Scientist: The target is a DUF3253 domain-containing protein from Pseudomonadota: MTSTRYVERILELLAQRDSGKPICPSEVLPVEERKDKVKMEEVREAARGLERKGEIEITQKGRAVDPKSIKGPIRLRLKK

The starting antibody Fv, its residues marked VH or VL and numbered sequentially along each chain, is: VH: QVQLQQPGAELVKPGASVKLSCKASGYTLTGAWIHWVKQRPGRGLEWIGRIILGGVFIKYNEKFKSKATLTVDKPSSTAYMQLSSLTSEDSAVYYCARLLVSGDFVLDYWGQGTTVTVSS VL: QAVVTQESALTTSPGETVTLTCRSSTGAITDDNLPNWVQEKPDHLFTGLIGGTSYRFPGVPARFSGSLIGNKAALTITGAQTEDEAIYFCALLTDLYTVFGGGTKLTVL

Folding the sequences together gives this model.
């Protein structure tokens, strides 16, 4: 089940960002938790859930990517 | 101090529309979630929907999707709810409430409510 | 959508400890349901007390605490006072909707 906390936090952070600017998934977590791989994967799962619903885009280097083929760092942004 | 300011009362005719306001003051509400709640005597609280003050993310209770429209005006930090095609079922007190995400998702501040009376 | 059930009424006395409960029709309440407790006093004066199961909003008296007990969310008032006479609503927040319980009328005699 997708974490409600992380879903709502992603949406809040994106709403606070200047138009079109992305966030990193780690921004969802307090600084002291950002190295917790289990929590980071839960954040990414929440992001994938939002992306499946069409509410956000998952990007690498400014380009939308297929979540199933992602390797390396990602960013999250509002869907245009 | 954070305040959510709502008009006290609206008297409207059946079939009309009304636009209720919820003005946030006392801090910058960029990114804050505003929830709308309906209260009728003996029927408890019904959640209508929520909107981020950026206007981008809105969710509705399915029961209210055809009744309520949520909008926001960022410059004035004011959330709006329009109720359409009013009937006597819409006579109620309507609240806005803030969801404080940084305070672990508490519905902390509530407006005093707008009493909508639908009368012919 | 979940149906959230609360005691309809409870009576306590000043100085006593009372616990209000909140149950979901869909199963056990967890931290991820973000249980909230809201107090309604006369003339529609609503105040948030607790969010995220146990987070007490600043300014809320320390006698109010939130927890999970078994499958339920709970609001405990340790050392109830006469001004605590009110209606208390539980709410569960999900990424799809928010749902309120029917409210518990607490009488302090």
């Amino acid at each position: 089940m997708t974490s409600t906390r992380y879903v709502e936090r992603i949406l809040e952070l994106l709403a606070q960002r200047d138009s079109g600017k992305p966030i990193c998934p780690s921004e969802v977590l307090p600084v002291e938790e950002r190295k917790d791989k289990v929590k980071m994967e839960e954040v990414r799962e929440a992001a994938r859930g939002l992306e499946r619903k069409g509410e956000i885009e998952i990007t690498q280097k400014g380009r939308a990517v297929d979540p199933k083929s992602i390797k390396g760092p990602i960013r999250l942004r509002l869907k245009k | 101090q954070v305040q959510l300011q709502q008009p006290g009362a609206e008297l409207v005719k059946p079939g009309a529309s009304v636009k209720l306001s919820c003005k946030a003051s006392g801090y910058t509400l960029t990114g804050a979630w505003i929830h709308w709640v309906k209260q009728r005597p003996g029927r408890g609280l019904e959640w209508i929907g929520r909107i981020i003050l950026g206007g981008v993310f809105i969710k509705y209770n399915e029961k209210f999707k055809s009744k309520a429209t949520l909008t926001v005006d960022k410059p004035s930090s004011t959330a709006y709810m329009q109720l359409s095609s009013l009937t006597s079922e819409d006579s109620a007190v309507y609240y806005c409430a803030r969801l404080l995400v940084s305070g672990d998702f508490v519905l902390d501040y509530w407006g005093q409510g707008t009493t909508v009376t639908v009368s012919s | 959508q979940a149906v959230v059930t609360q005691e309809s009424a409870l009576t306590t006395s000043p100085g006593e400890t009372v616990t209000l409960t909140c149950r979901s029709s869909t199963g056990a309440i967890t931290d991820d349901n973000l249980p909230n407790w809201v107090q309604e006093k006369p003339d529609h004066l609503f105040t948030g007390l607790i969010g995220g199961t146990s987070y007490r909003f600043p300014g809320v008296p320390a006698r109010f605490s939130g927890s999970l007990i078994g499958n339920k969310a709970a609001l405990t008032i340790t050392g109830a006072q006469t001004e605590d006479e009110a209606i208390y609503f539980c709410a569960l927040l999900t990424d799809l909707y928010t749902v309120f319980g029917g409210g518990t009328k607490l009488t302090v005699l």

Every structure here, and every verdict on whether binding rises, falls or holds, is computed rather than measured.

The first step pairs VL Asp32Leu and Leu34Val in CDR-L1, where the old contacts are unknown because the starting design has no reliable placement. What's the predicted binding outcome?

Colleague: A reduction. The variant cannot be placed reliably either, so contacts offer no explanation.

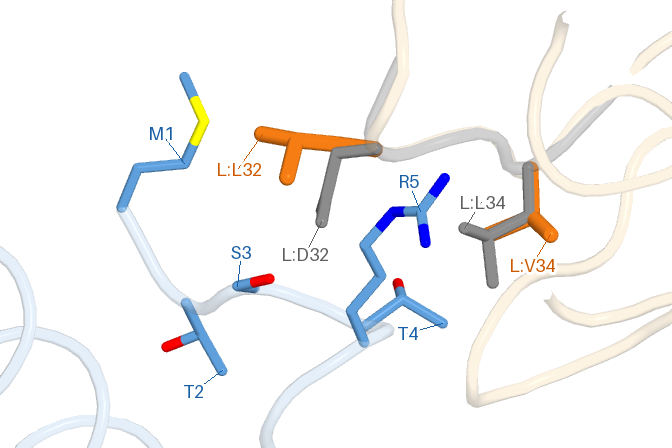
VL Asp32Leu and Leu34Val near target Met1 to Arg5, with old side chains gray, new ones orange and target residues blue. In every panel, a dashed line is a polar contact in that particular model; the text counts only contacts that most of the models share.

Scientist: True or false: VH Gly31Leu in CDR-H1 with Arg50Tyr in CDR-H2, old contacts again unknown, would boost predicted affinity.

Colleague: False; it goes down, and the docking remains uncertain.

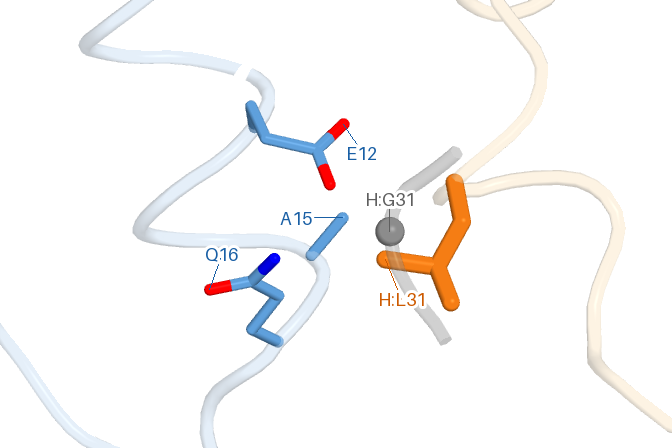
VH Gly31Leu with target Glu12, Ala15 and Gln16.

Scientist: Does VH Gly31Arg with VL Asp32Ala, at those same unresolved positions, favour binding or disfavour it?

Colleague: Disfavours it, the prediction says, with no dependable structure to show why.

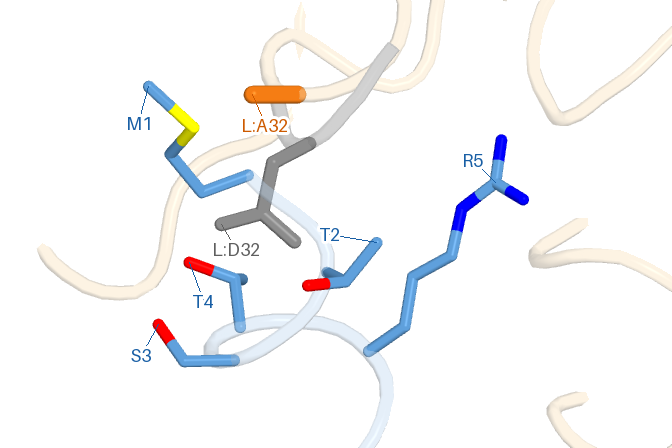
VL Asp32Ala with target Met1 to Arg5.

Scientist: What's VL Leu34Arg alone likely to do to binding? The leucine has no known partner.

Colleague: Likely diminish it. The placement stays unclear, but a long, charged side chain seems less suitable here than leucine.

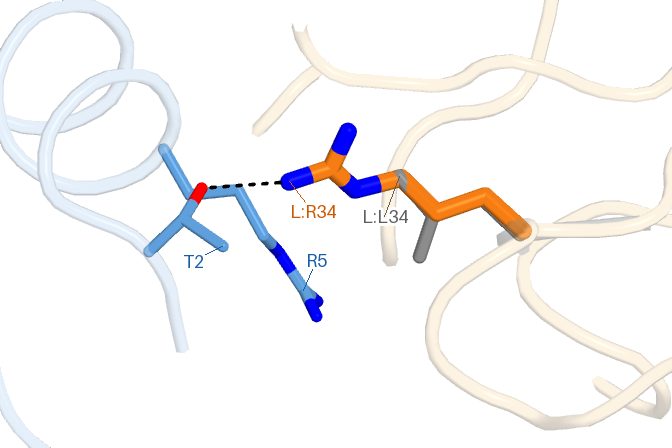
VL Leu34Arg with target Thr2 and Arg5, the old binder laid onto the new pose.

Scientist: How does VH Gly31Ser with Val101Phe in CDR-H3, neither with established contacts, compare with the running best, still the starting design?

Colleague: It outperforms it in predicted affinity, and both substitutions carry forward. A credible complex appears: VH Phe101 rests against the target's helical Glu12, while VH Ser31 grazes Glu12 and Gln16. The ring may supply a broad surface to settle on, though credit cannot be divided.

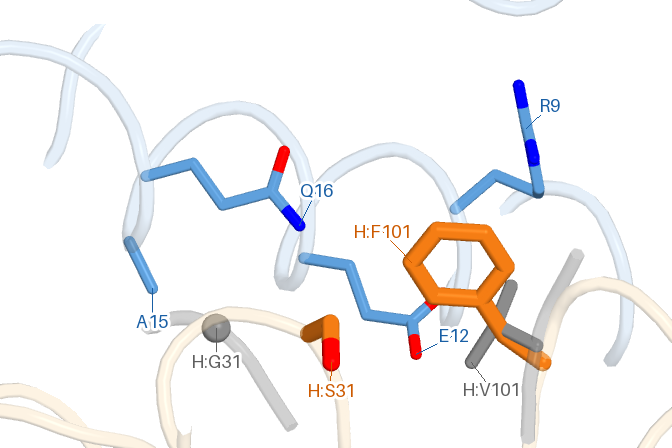
VH Val101Phe and Gly31Ser with target Arg9, Glu12, Ala15 and Gln16.

Scientist: Next come VH Ser102Lys in CDR-H3 and VL Leu96Asp in CDR-L3. The serine has no lasting contact; the leucine brushes the target's Val7, Glu8 and Leu11. Does this variant outperform the running best?

Colleague: No, it is predicted to underperform badly, and the docking becomes uncertain again. Either new charge could be responsible.

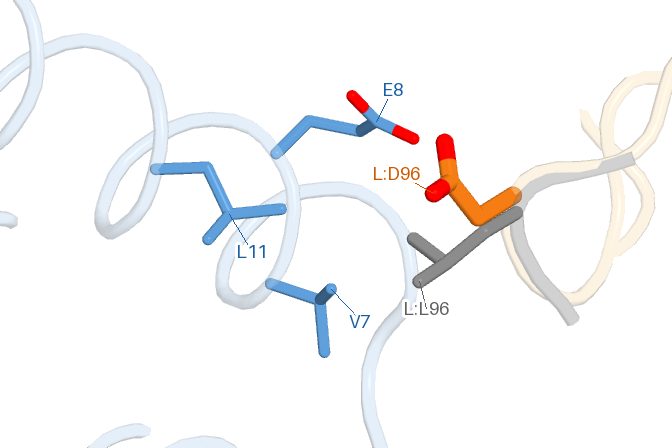
VL Leu96Asp with target Val7, Glu8 and Leu11, the variant laid onto the earlier design's pose.

Scientist: Now VL Leu96Asp comes with VL Asp95Ser, whose aspartate forms a salt bridge with the target's Lys53. What's the predicted outcome?

Colleague: An improvement, and both are kept. VL Asp96 takes over the Lys53 bridge, despite lying near the target's negative Glu55, and VL Ser95 sits against Val7. VH Phe101 gains a backbone hydrogen bond to Arg9, while VH Phe57 leaves Glu55. Moving the charge along the loop may suit this patch, so the previous loss could reflect VH Lys102 or two adjacent aspartates.

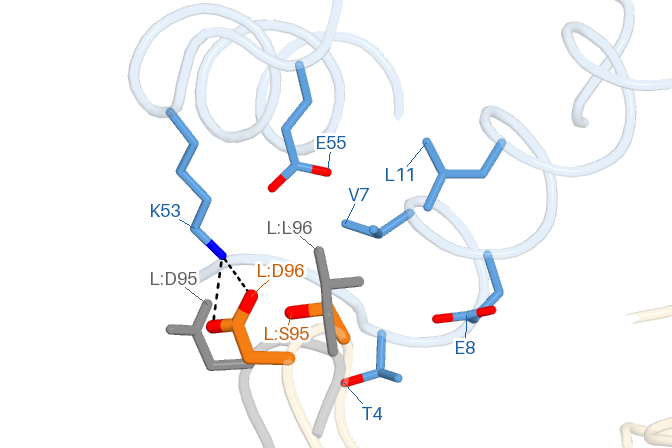
VL Leu96Asp and Asp95Ser with target Val7, Lys53 and Glu55.

Scientist: VH Phe101 now touches the target's Glu12 and bonds to Arg9, and VL Ser95 touches Val7. True or false: VH Phe101Lys with VL Ser95Gln would boost predicted affinity.

Colleague: False; it drops. VL Gln95 adds contact with Thr4, and VH Lys101 still meets Glu12, but the Arg9 bond disappears. A positive charge beside that arginine may be unwelcome.

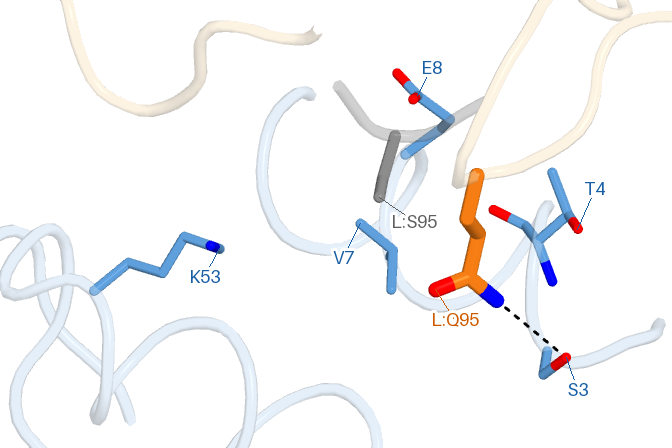
VL Ser95Gln with target Thr4, Val7 and Lys53.

Scientist: VH Phe105, in CDR-H3, lies against the target's Arg5, Glu8 and Arg9. Does Phe105Ile favour binding or disfavour it?

Colleague: Favours it in the model, making a new running best. VH Ile105 retains Arg5 and Glu8. VH Ser31 now presses on Glu12 and hydrogen-bonds to Gln16, and VH Val56 reaches Ala15. VH Phe101 trades its earlier contacts for packing against Arg5 and Arg9 and a backbone bond to Glu12. The smaller side chain probably lets the loops reseat along the helix.

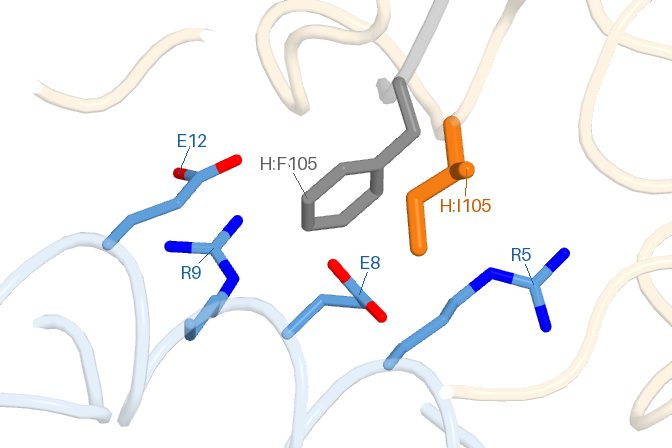
VH Phe105Ile with target Arg5, Glu8, Arg9 and Glu12.

Scientist: What are VH Ser31Ala and Arg50Lys likely to do? The serine has that Gln16 bond, and the arginine a salt bridge to the target's Glu8.

Colleague: Likely diminish binding. VH Lys50 preserves the bridge, but VH Ala31 has no hydroxyl for Gln16. Hydrophobic contacts with Ala15 and Leu14 also go. The missing bond is a plausible cause, though the lysine may contribute.

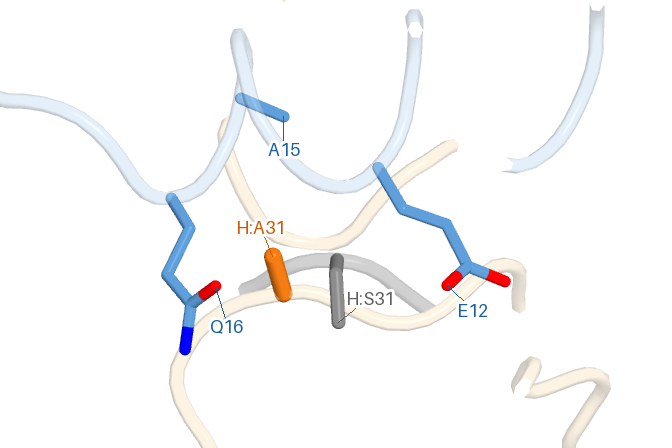
VH Ser31Ala with target Glu12, Ala15 and Gln16.

Scientist: VH Leu100 skims the target's Glu12, and VL Gly52, in CDR-L2, makes a backbone hydrogen bond to Arg5. How does VH Leu100Gln with VL Gly52Asn compare with the running best?

Colleague: Its predicted affinity falls far short. VH Gln100 holds no stable contact, VL Asn52 only grazes Arg5, and VL Asp31 loses its salt bridge to that arginine. A side chain replacing the glycine may disturb how Arg5 is held.

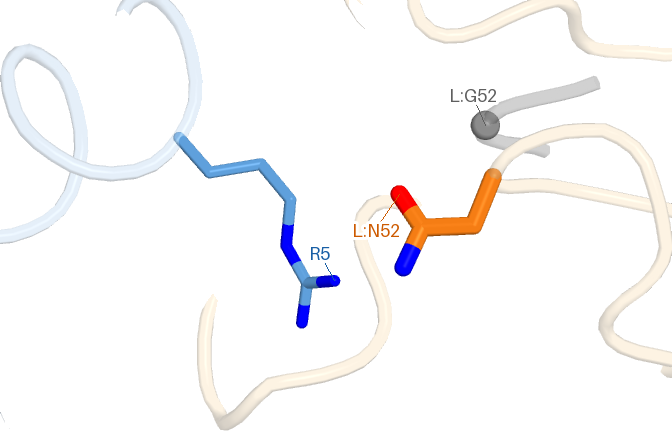
VL Gly52Asn with target Arg5.

Scientist: VH Leu29, in CDR-H1, lightly touches the target's Gln16, and VH Phe101 covers Arg5 and Arg9. Does Leu29Phe with Phe101Val outperform the running best?

Colleague: No, it is computed to bind far less well. VH Phe29 drifts out of contact, and VH Val101 meets Glu8, Arg9 and Glu12 without Arg5 or the backbone bond. VH Ser31 also loses its Gln16 bond. An aromatic ring may suit the arginines better than valine does.

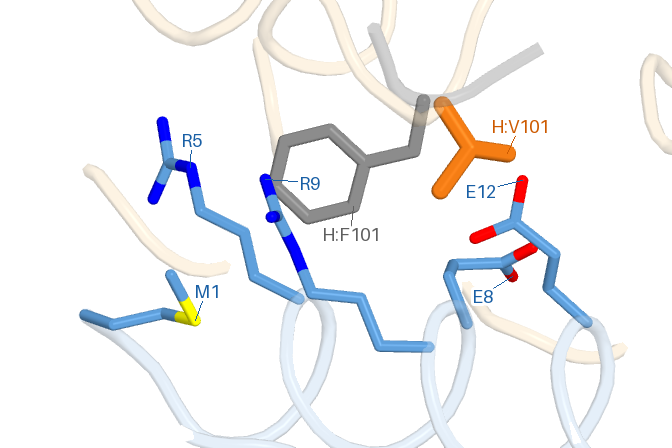
VH Phe101Val with target Arg5, Glu8, Arg9 and Glu12.

Scientist: What's the predicted outcome of VH Ser31Val with Phe101Met, replacing both the hydroxyl at the target's Gln16 and the ring at its arginines?

Colleague: A reduction. VH Val31 touches only Glu12, VH Met101 misses Arg5 as valine does, and VL Asp32 lets go of Thr2. Hydrophobic bulk apparently cannot replace those specific interactions, though neither substitution is tested alone.

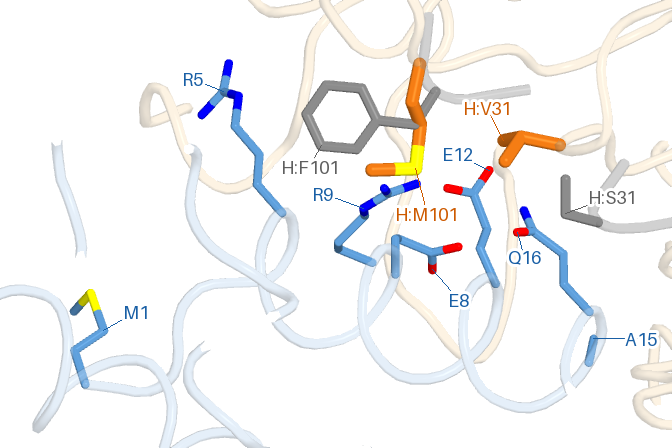
VH Phe101Met and Ser31Val with target Arg5, Arg9, Glu12 and Gln16.

Scientist: VL Leu93, in CDR-L3, just reaches the target's Thr4. True or false: Leu93Phe would boost predicted affinity.

Colleague: False; it declines. The ring makes the same faint contact. VH Asp104 gains packing against Arg5, but VH Ile105 loses it, and VH Phe57 leaves Leu14. The extra bulk may shift neighbouring loops.

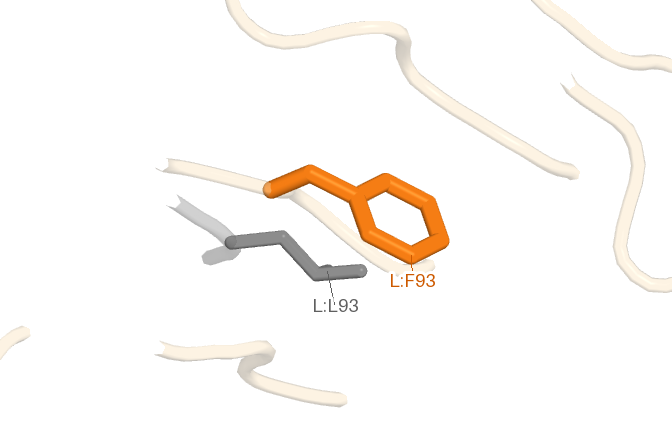
VL Leu93Phe, with no target residue close enough to be drawn.

Scientist: Does VH Leu29Ile with Ile52Val favour binding or disfavour it? The leucine brushes the target's Gln16, and the isoleucine, in CDR-H2, rests on Ala15.

Colleague: Strongly disfavours it, by prediction. VH Val52 still meets Ala15 and CDR-H2 gains contacts elsewhere, but VH Ile29 loses touch and VH Ser31 loses its Gln16 bond. Both replacements of VH Leu29 accompany that loss, hinting that leucine positions CDR-H1.

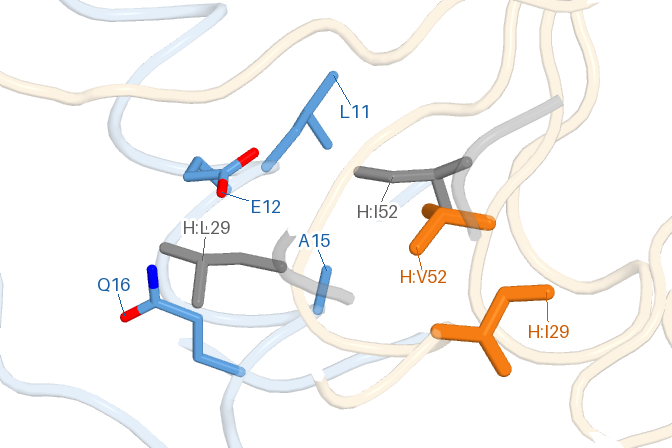
VH Ile52Val and Leu29Ile with target Glu12, Ala15 and Gln16.

Scientist: VH Gly54, in CDR-H2, grazes the target's Ala15, and VL Gly52 bonds to Arg5. What's VH Gly54Lys with VL Gly52Arg likely to do?

Colleague: Likely diminish binding sharply. VH Lys54 merely skims Ala15 and Gln16, while VL Arg52 puts a positive charge beside Arg5, probably repelling it. VH Phe101 loses Arg5 too, and the Gln16 bond goes.

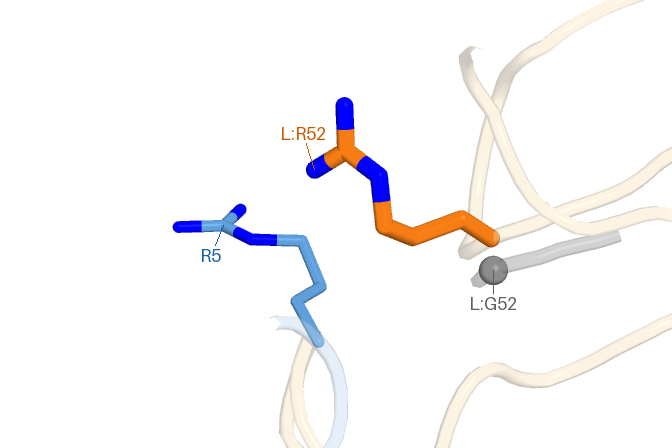
VL Gly52Arg with target Arg5.

Scientist: Which design comes out best overall?

Colleague: The one carrying VH Gly31Ser, Val101Phe and Phe105Ile with VL Asp95Ser and Leu96Asp. It is predicted to bind far better than the start, with moderate confidence in the interface: VH: QVQLQQPGAELVKPGASVKLSCKASGYTLTSAWIHWVKQRPGRGLEWIGRIILGGVFIKYNEKFKSKATLTVDKPSSTAYMQLSSLTSEDSAVYYCARLLFSGDIVLDYWGQGTTVTVSS VL: QAVVTQESALTTSPGETVTLTCRSSTGAITDDNLPNWVQEKPDHLFTGLIGGTSYRFPGVPARFSGSLIGNKAALTITGAQTEDEAIYFCALLTSDYTVFGGGTKLTVL

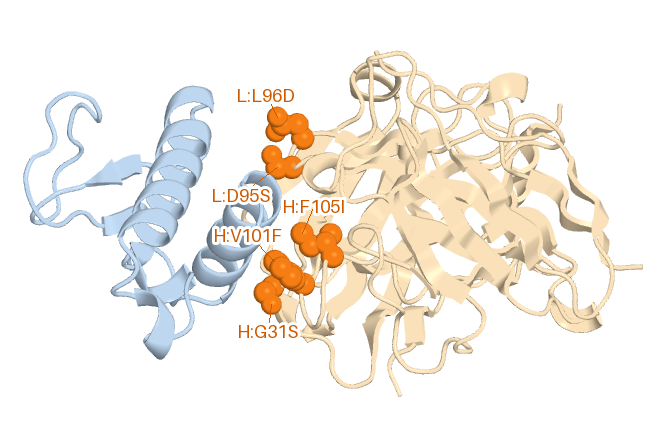
The final complex, with the target pale blue, the binder pale orange and side chains differing from the start as orange spheres.

Scientist: What does this target want from a binder?

Colleague: The predictions favour a close fit along its first helix. Target Arg5 is held by acidic VL Asp31 and VH Asp104, the backbone of VL Gly52, aromatic VH Phe101 and the smaller VH Ile105. Target Glu8 takes a salt bridge from VH Arg50 and a hydrogen bond from VH Trp33, while Gln16 suits the small hydroxyl of VH Ser31. Hydrophobic VH Trp33, Ile52, Val56 and Phe57 cover target Leu11, Leu14, Ala15 and Leu78.

At the edges, VL Asp32 hydrogen-bonds to target Thr2 and Thr4, VL Ser95 and Asp96 engage Lys53, and VH Lys59 pairs with Glu55. The predictions discourage positive charge near Arg5 and extra bulk at VL Leu93. They also argue against replacing VH Leu29, Ser31, Phe101 or VL Gly52, though that evidence comes from paired substitutions.